Biochemist: The target is a probable thymidylate kinase from Candidatus Thorarchaeota.

Target sequence: MNLRLSLRHLTEGSNTSTRPSDSDHCLEYCVLSESTGHARGFLFVIEGIDGSGKTSACDELEVLLTQDGYDVVRFREPTNESKWGREIRERSPRGELTPEEELELFIRDREWHVTNRINPALASGKVILLDRYFFATGAYQSTVTPYHWKEILKRNREEIHAPDPDLLIILDVPAPLGLERATGRQGSANLQFEKLDRLVKVRQNYLEIAAEDACRSLVIDARQPLSLVVAQVHDAILSTLRSR

Starting minibinder: MSRAEALLAAGGVLEATVSLGTERAPFRITSLAQYRIVLSRFGRLRSQIERIRRSGRLSPAAERRRALRLYRRFVRRLRRELRRQARRDAAAR

Predicted complex (target, then binder):
Amino acid sequence: MNLRLSLRHLTEGSNTSTRPSDSDHCLEYCVLSESTGHARGFLFVIEGIDGSGKTSACDELEVLLTQDGYDVVRFREPTNESKWGREIRERSPRGELTPEEELELFIRDREWHVTNRINPALASGKVILLDRYFFATGAYQSTVTPYHWKEILKRNREEIHAPDPDLLIILDVPAPLGLERATGRQGSANLQFEKLDRLVKVRQNYLEIAAEDACRSLVIDARQPLSLVVAQVHDAILSTLRSR
Amino acid sequence: MSRAEALLAAGGVLEATVSLGTERAPFRITSLAQYRIVLSRFGRLRSQIERIRRSGRLSPAAERRRALRLYRRFVRRLRRELRRQARRDAAAR
């Protein structure tokens, strides 16, 4: 039993159709497209700790997938467009949010993002590259709130109905390397101890999500050169696109 | 900008039909705001149905019954939302 969306244009200049008049739809129609052309788009999520190379990988993947002929759109979370996403970016670096306030802002920004960008793009048949999603909220916010990452993911799926990705890609690096790449610092372990300790936990949460969550996932060793990381991710994305 | 979006921005009218099996529901769309609502709620319904099917916990008949309940609720709620949005669109003119 298939779920379908179809669209047609109703024009006033073509009111010669024999359509029933029981709903104010006595308008001529034309077929615009079969339910957005490709029925459903694809959602690919790129995750990893700070310093794992997500942005650089997304840059390269966007180019490659566009060259392959796909209609690619890039998003990231928290967004720059919603008031909640802007509030996170302004206040979180300043330490102005409690862990629970920050969690709520992430969830509300994502609800806006799903409603206004993600779901419309999927229904339009687009290929989405999403830089961080509710898996990041699970991995990061579970380290500073009383909630396990399973509860956070469940809330995103059940409360705001965030769609699962077609593939979750985790760019994995050891926490010390990720911290070094993100800060440009070496050997400052005692100044960075609390940041490192948190990133160790966040990395472990990502690996548990990959092993235990029902979403299909791929863990990539991001210690490799960027070109090899991108090639492996690109191949997995293409395999997923072609299997439908 | 998609062809559907361009037509709506030019003052055109679309009919969106959402179907599940033999059940179908048409929706008249007169604005970009209404169009985005339809796309978003359709995606949510698709995700809910896919999640039920992936779980494997229900018989095929039970899956169909659950999906139909979700679909009918979706239809009722979407009609309400589109009517509310049409009133907002009219007030903004």

Structural biologist: Every structure and binding outcome here is computed, with nothing measured in an assay.

Biochemist: Would L39M strengthen the binder's grip on the target?

Structural biologist: No, predicted binding stays roughly where it was. In binder helix 2, L39 rests against target P120 and A123. Methionine meets target L5 instead, in a shifted pose that costs binder Y35 and S40 contacts. The starting design remains the template.

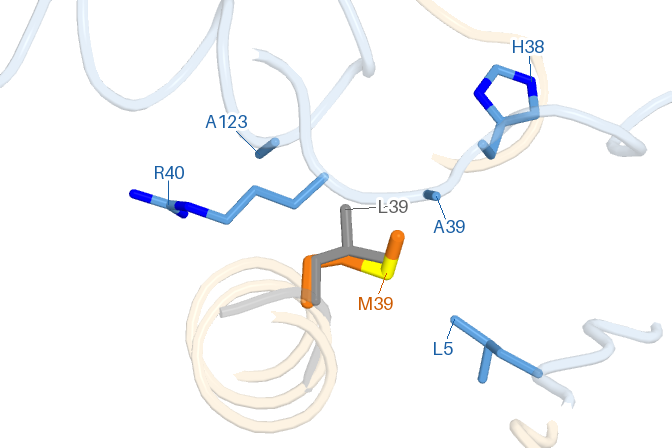
L39M near target L5 and A123, with the old binder overlaid on the new pose: old side chain gray, new orange, target residues blue. Each close-up shows one of several predicted models, with close polar atoms joined by dashes; only those that persist from model to model count as bonds in the text.

Biochemist: Might the L14H and G43Y mutant bind more poorly?

Structural biologist: Yes, poorer binding is expected. In binder strand 1, H14 keeps leucine's contact with target H9 and adds L7 and R8. In helix 2, G43 only grazes target N119, whereas tyrosine meets target Y29. The binder moves, losing packing against target P120 and T115. Neither edit can be blamed alone.

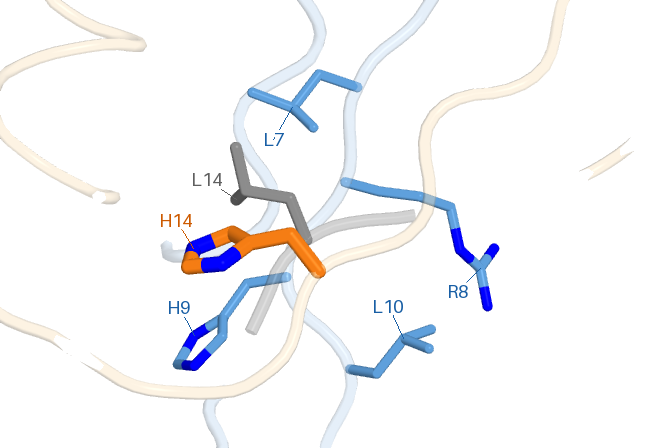
L14H beside target L7, R8, H9 and L10.

Biochemist: Does L39K with E50Q strengthen the binder's hold?

Structural biologist: No, modelled binding gets weaker. Within helix 2, K39 trades leucine's packing for a salt bridge to target E28, and position 50 goes from brushing target R40 to lying against L32. Binder S40 and R44 lose contacts as the pose changes, perhaps outweighing those gains.

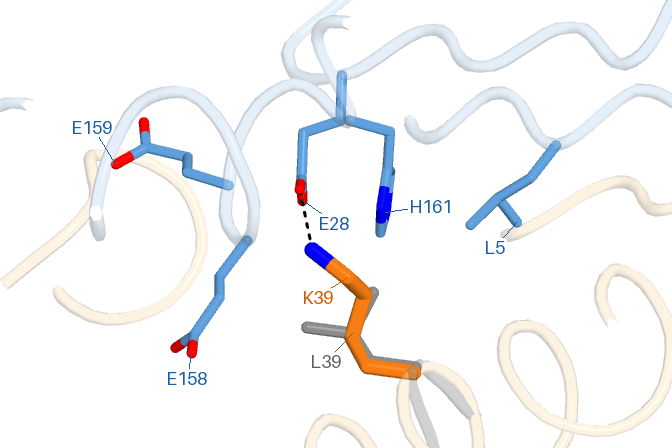
L39K with target L5, E28, E158, E159 and H161.

Biochemist: Following G43F, how does the binder compare with the template?

Structural biologist: It is predicted to bind far better. Where glycine offers no side chain, the ring nestles against target C30, N119, L122 and A123, probably burying nonpolar surface. The pose adjusts: binder S40 lets go of target T115 and N119, while binder R36 meets T115 and hydrogen-bonds to target N116. This mutant becomes the template.

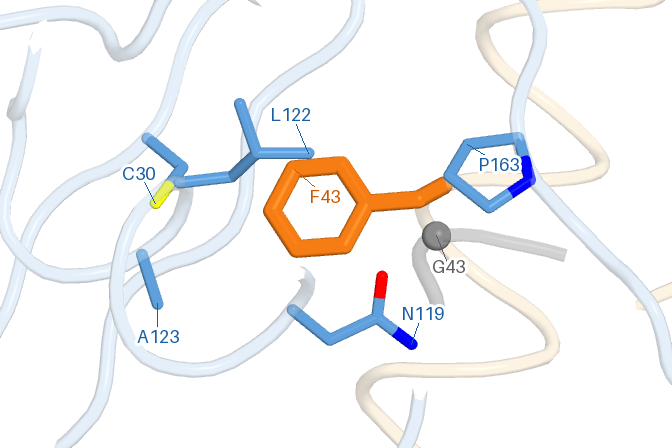
G43F among target C30, N119, L122 and A123.

Biochemist: Would F42L be a gain or a loss for binding?

Structural biologist: A large predicted loss. From helix 2, F42 covers target L3, R4, L5 and C30. Leucine reaches only L3 and L5, and binder S47 loses its hold on target D164. Being hydrophobic seems insufficient without the ring's breadth.

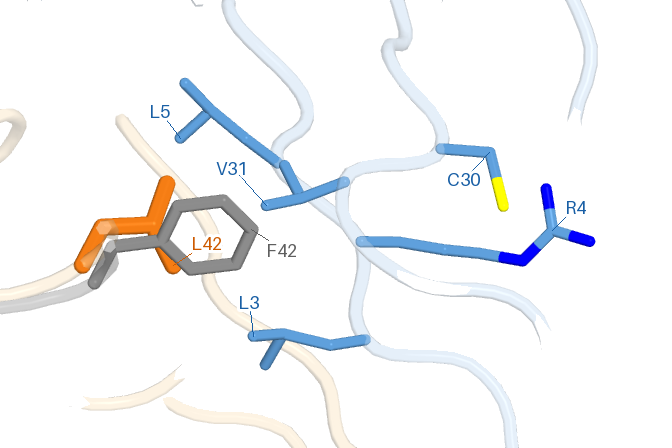
F42L beside target L3, R4, L5 and C30.

Biochemist: Would F43N tighten the grip?

Structural biologist: No, it greatly weakens the computed grip. The small, polar asparagine finds no lasting partner to replace the ring's packing around target L122. The binder shifts, and its R36 and L39 lose contacts gained with phenylalanine.

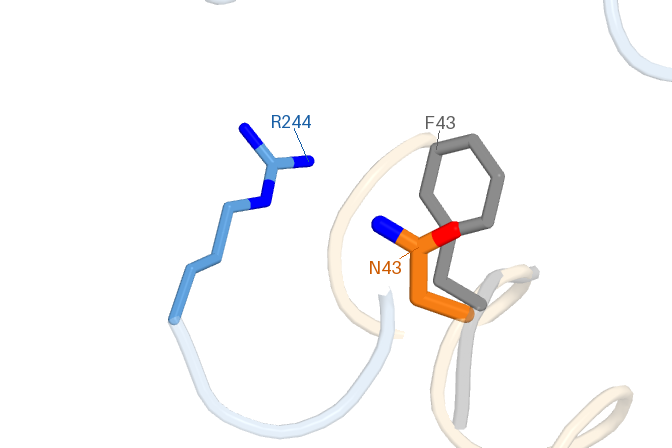
F43N with target R244.

Biochemist: Might the F43K mutant bind more poorly?

Structural biologist: Yes, much poorer binding is expected. Lysine leaves the ring's site and merely skims target D71 in an altered pose. A flexible, charged side chain presumably suits the largely nonpolar patch badly.

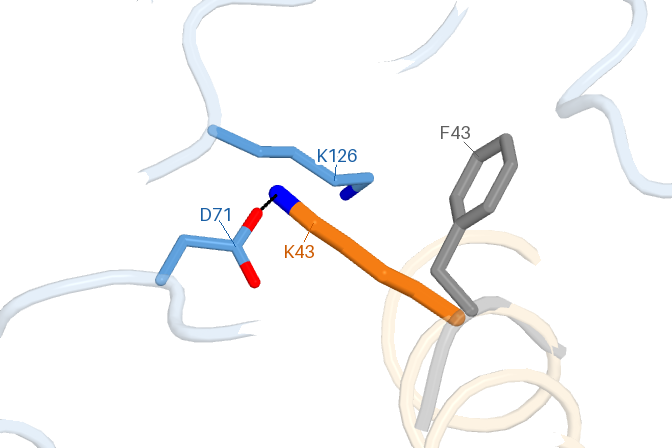
F43K with target D71 and K126.

Biochemist: Does R44D strengthen the binder's hold?

Structural biologist: No, predicted binding gets far weaker. R44, on helix 2, lies against target H161 and hydrogen-bonds to it and to the target R157 backbone. Aspartate keeps no stable contact, and the pose moves. It is probably too short, and it cannot donate hydrogen bonds as arginine does.

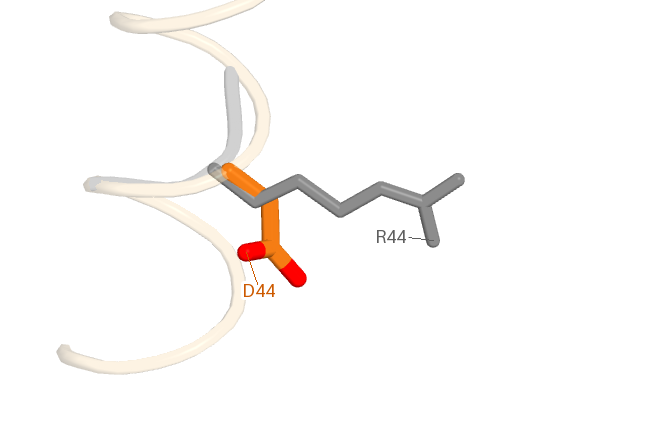
R44D, with no target residue near enough to draw.

Biochemist: After S47A, how does binding compare with the template's?

Structural biologist: It is far worse in the prediction. Both residues touch target D164 from helix 2, but only serine hydrogen-bonds to its backbone. With other contacts unchanged, the missing hydroxyl is the likely cause.

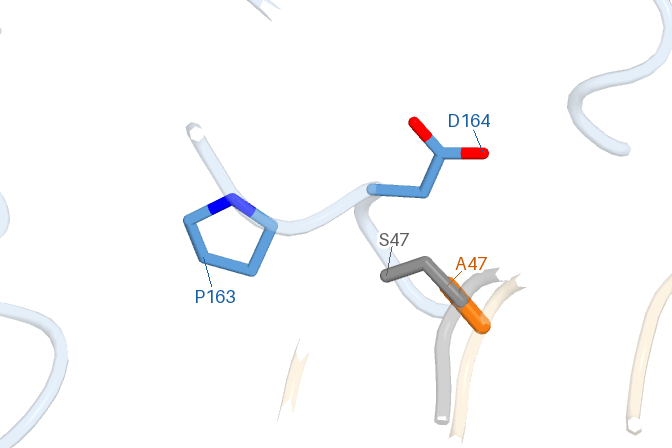
S47A beside target P163 and D164.

Biochemist: Would G21D with R46Q be a gain or a loss?

Structural biologist: A predicted gain. In a binder loop, D21 retains glycine's backbone pairing with target N2 and adds a hydrogen bond to that residue's backbone. In helix 2, Q46 preserves packing against target L3 and L32 while removing a positive charge near target R40. Contacts around target M1 also rearrange. The added bond, reduced repulsion or both could be responsible, and both edits enter the template.

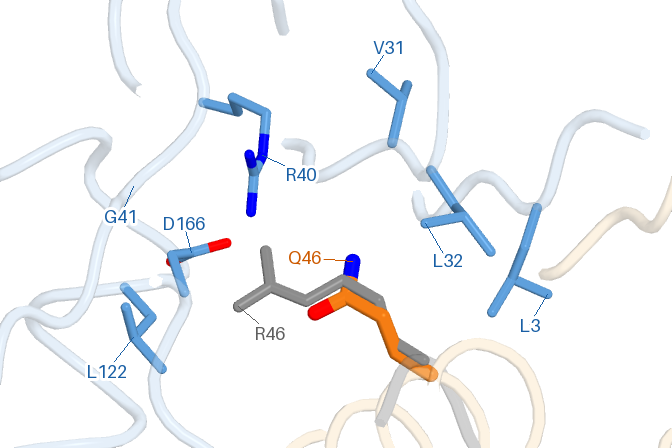
R46Q among target L3, L32 and R40.

Biochemist: Would A16I strengthen the grip?

Structural biologist: No, it sharply weakens the modelled grip. A16, in strand 1, lightly touches target L5, S6 and L7, while isoleucine packs against L5 and L7. Those fuller contacts don't explain the loss, though crowding between the paired strands is possible.

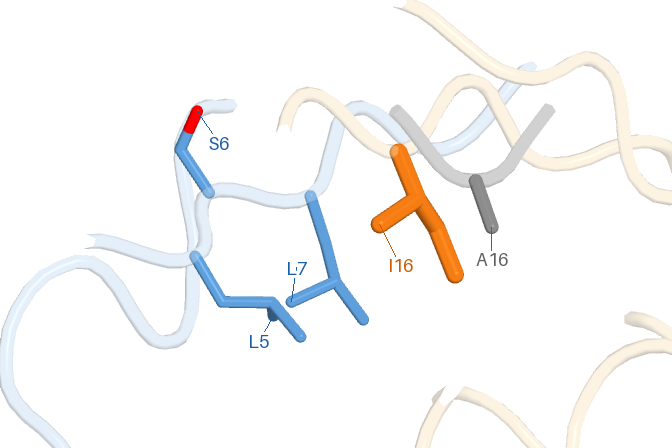
A16I beside target L5, S6 and L7.

Biochemist: Might the S19T mutant bind more poorly?

Structural biologist: Yes, poorer binding is expected. Threonine adds a methyl group in strand 1 but retains serine's backbone hydrogen bonding with target R4, so the contacts leave the decline unexplained.

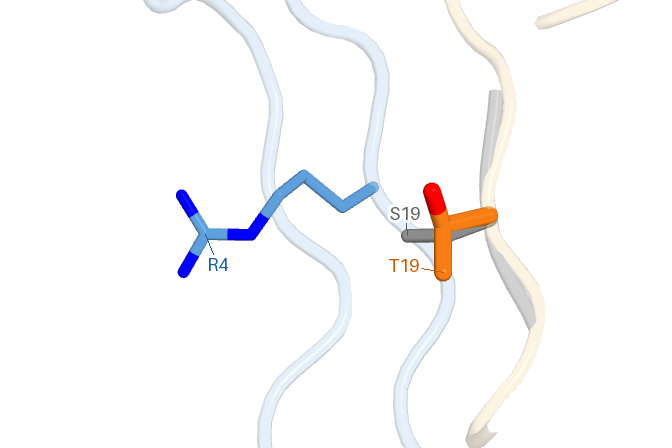
S19T beside target R4.

Biochemist: Does E5R strengthen the binder's hold?

Structural biologist: No, computed binding gets much weaker. E5, in helix 1, just grazes target P120, and arginine has no consistent partner. Yet the pose changes, separating binder L39 from target N119 and A123, and binder F43 from target L122. The charge reversal may indirectly disturb how helix 2 sits.

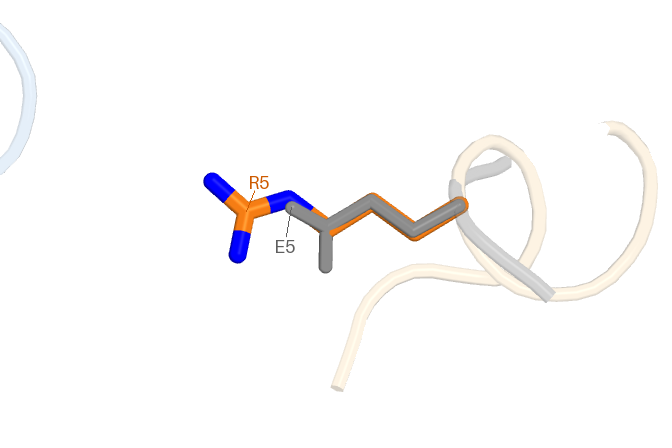
E5R, with no target residue near enough to draw.

Biochemist: Following F43M and R64T, how does the binder compare with the template?

Structural biologist: It is predicted to bind far worse. Methionine still meets target N119, L122 and A123, but exchanges C30 for R40. In helix 3, threonine scarcely reaches target M1, which R64 rests against. Binder S47 and R51 also lose contact with target D164 and A214, respectively. Either edit could contribute.

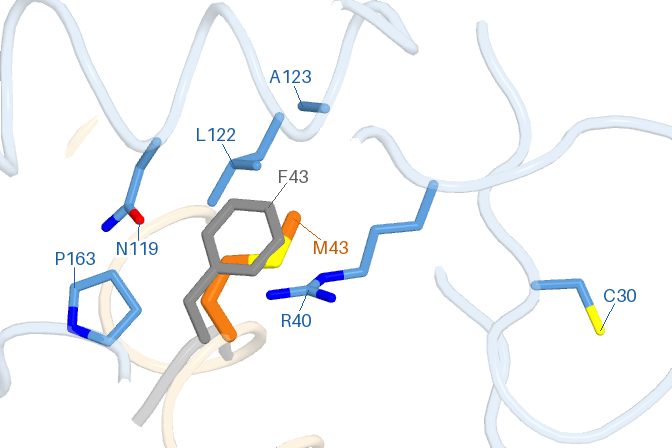
F43M among target C30, R40, N119, L122 and A123.

Biochemist: Would R44Y be a gain or a loss?

Structural biologist: A gain, by prediction. In the current template, R44 only packs against target H161. Tyrosine keeps that contact, leans on target R157 and hydrogen-bonds to its backbone. Unlike aspartate, it offers a broad ring and a donor at its tip, which may explain the fit. The edit is kept.

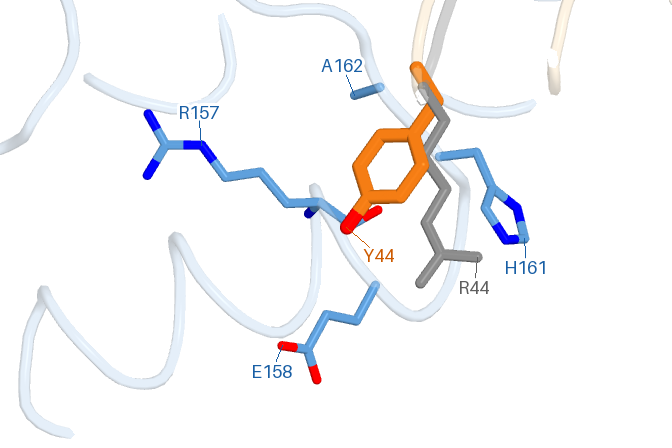
R44Y beside target R157, E158, H161 and A162.

Biochemist: Which design is best overall?

Structural biologist: The one carrying G21D, G43F, R44Y and R46Q. It is predicted to bind far better than the start, with a confidently modelled interface.

Its sequence: MSRAEALLAAGGVLEATVSLDTERAPFRITSLAQYRIVLSRFFYLQSQIERIRRSGRLSPAAERRRALRLYRRFVRRLRRELRRQARRDAAAR

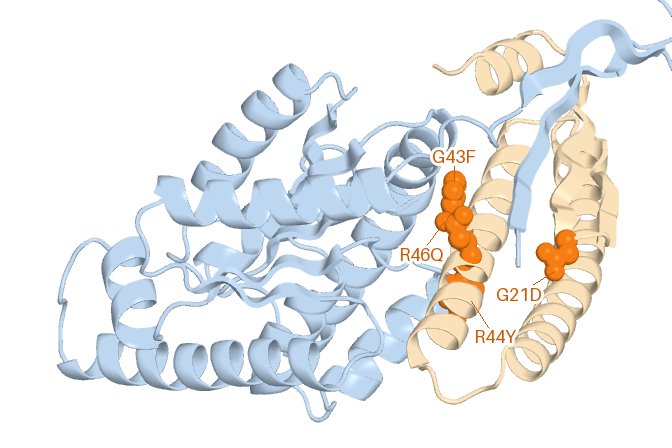
The final complex, target pale blue and binder pale orange, with the G21D, G43F, R44Y and R46Q side chains as orange spheres.

Biochemist: What does this target want from a binder?

Structural biologist: The predictions favor a paired strand backed by a closely fitted helix. Binder V13, E15, T17, S19 and D21 bond through their backbones to the target's N-terminal stretch. Along that strand, the smaller A16 and S19 are preferred to isoleucine and threonine.

On binder helix 2, they favor phenylalanine at 42 against target L3 and L5, phenylalanine at 43 against target L122 and A123, tyrosine at 44 beside target R157 and H161, and a serine hydroxyl at 47 for the target D164 backbone. Aspartate at binder 21 and neutral glutamine at 46 are supported only as a pair.

They argue against shrinking binder F42, putting small polar or charged residues at 43, placing aspartate at 44, removing the hydroxyl at 47 or reversing the charge at 5.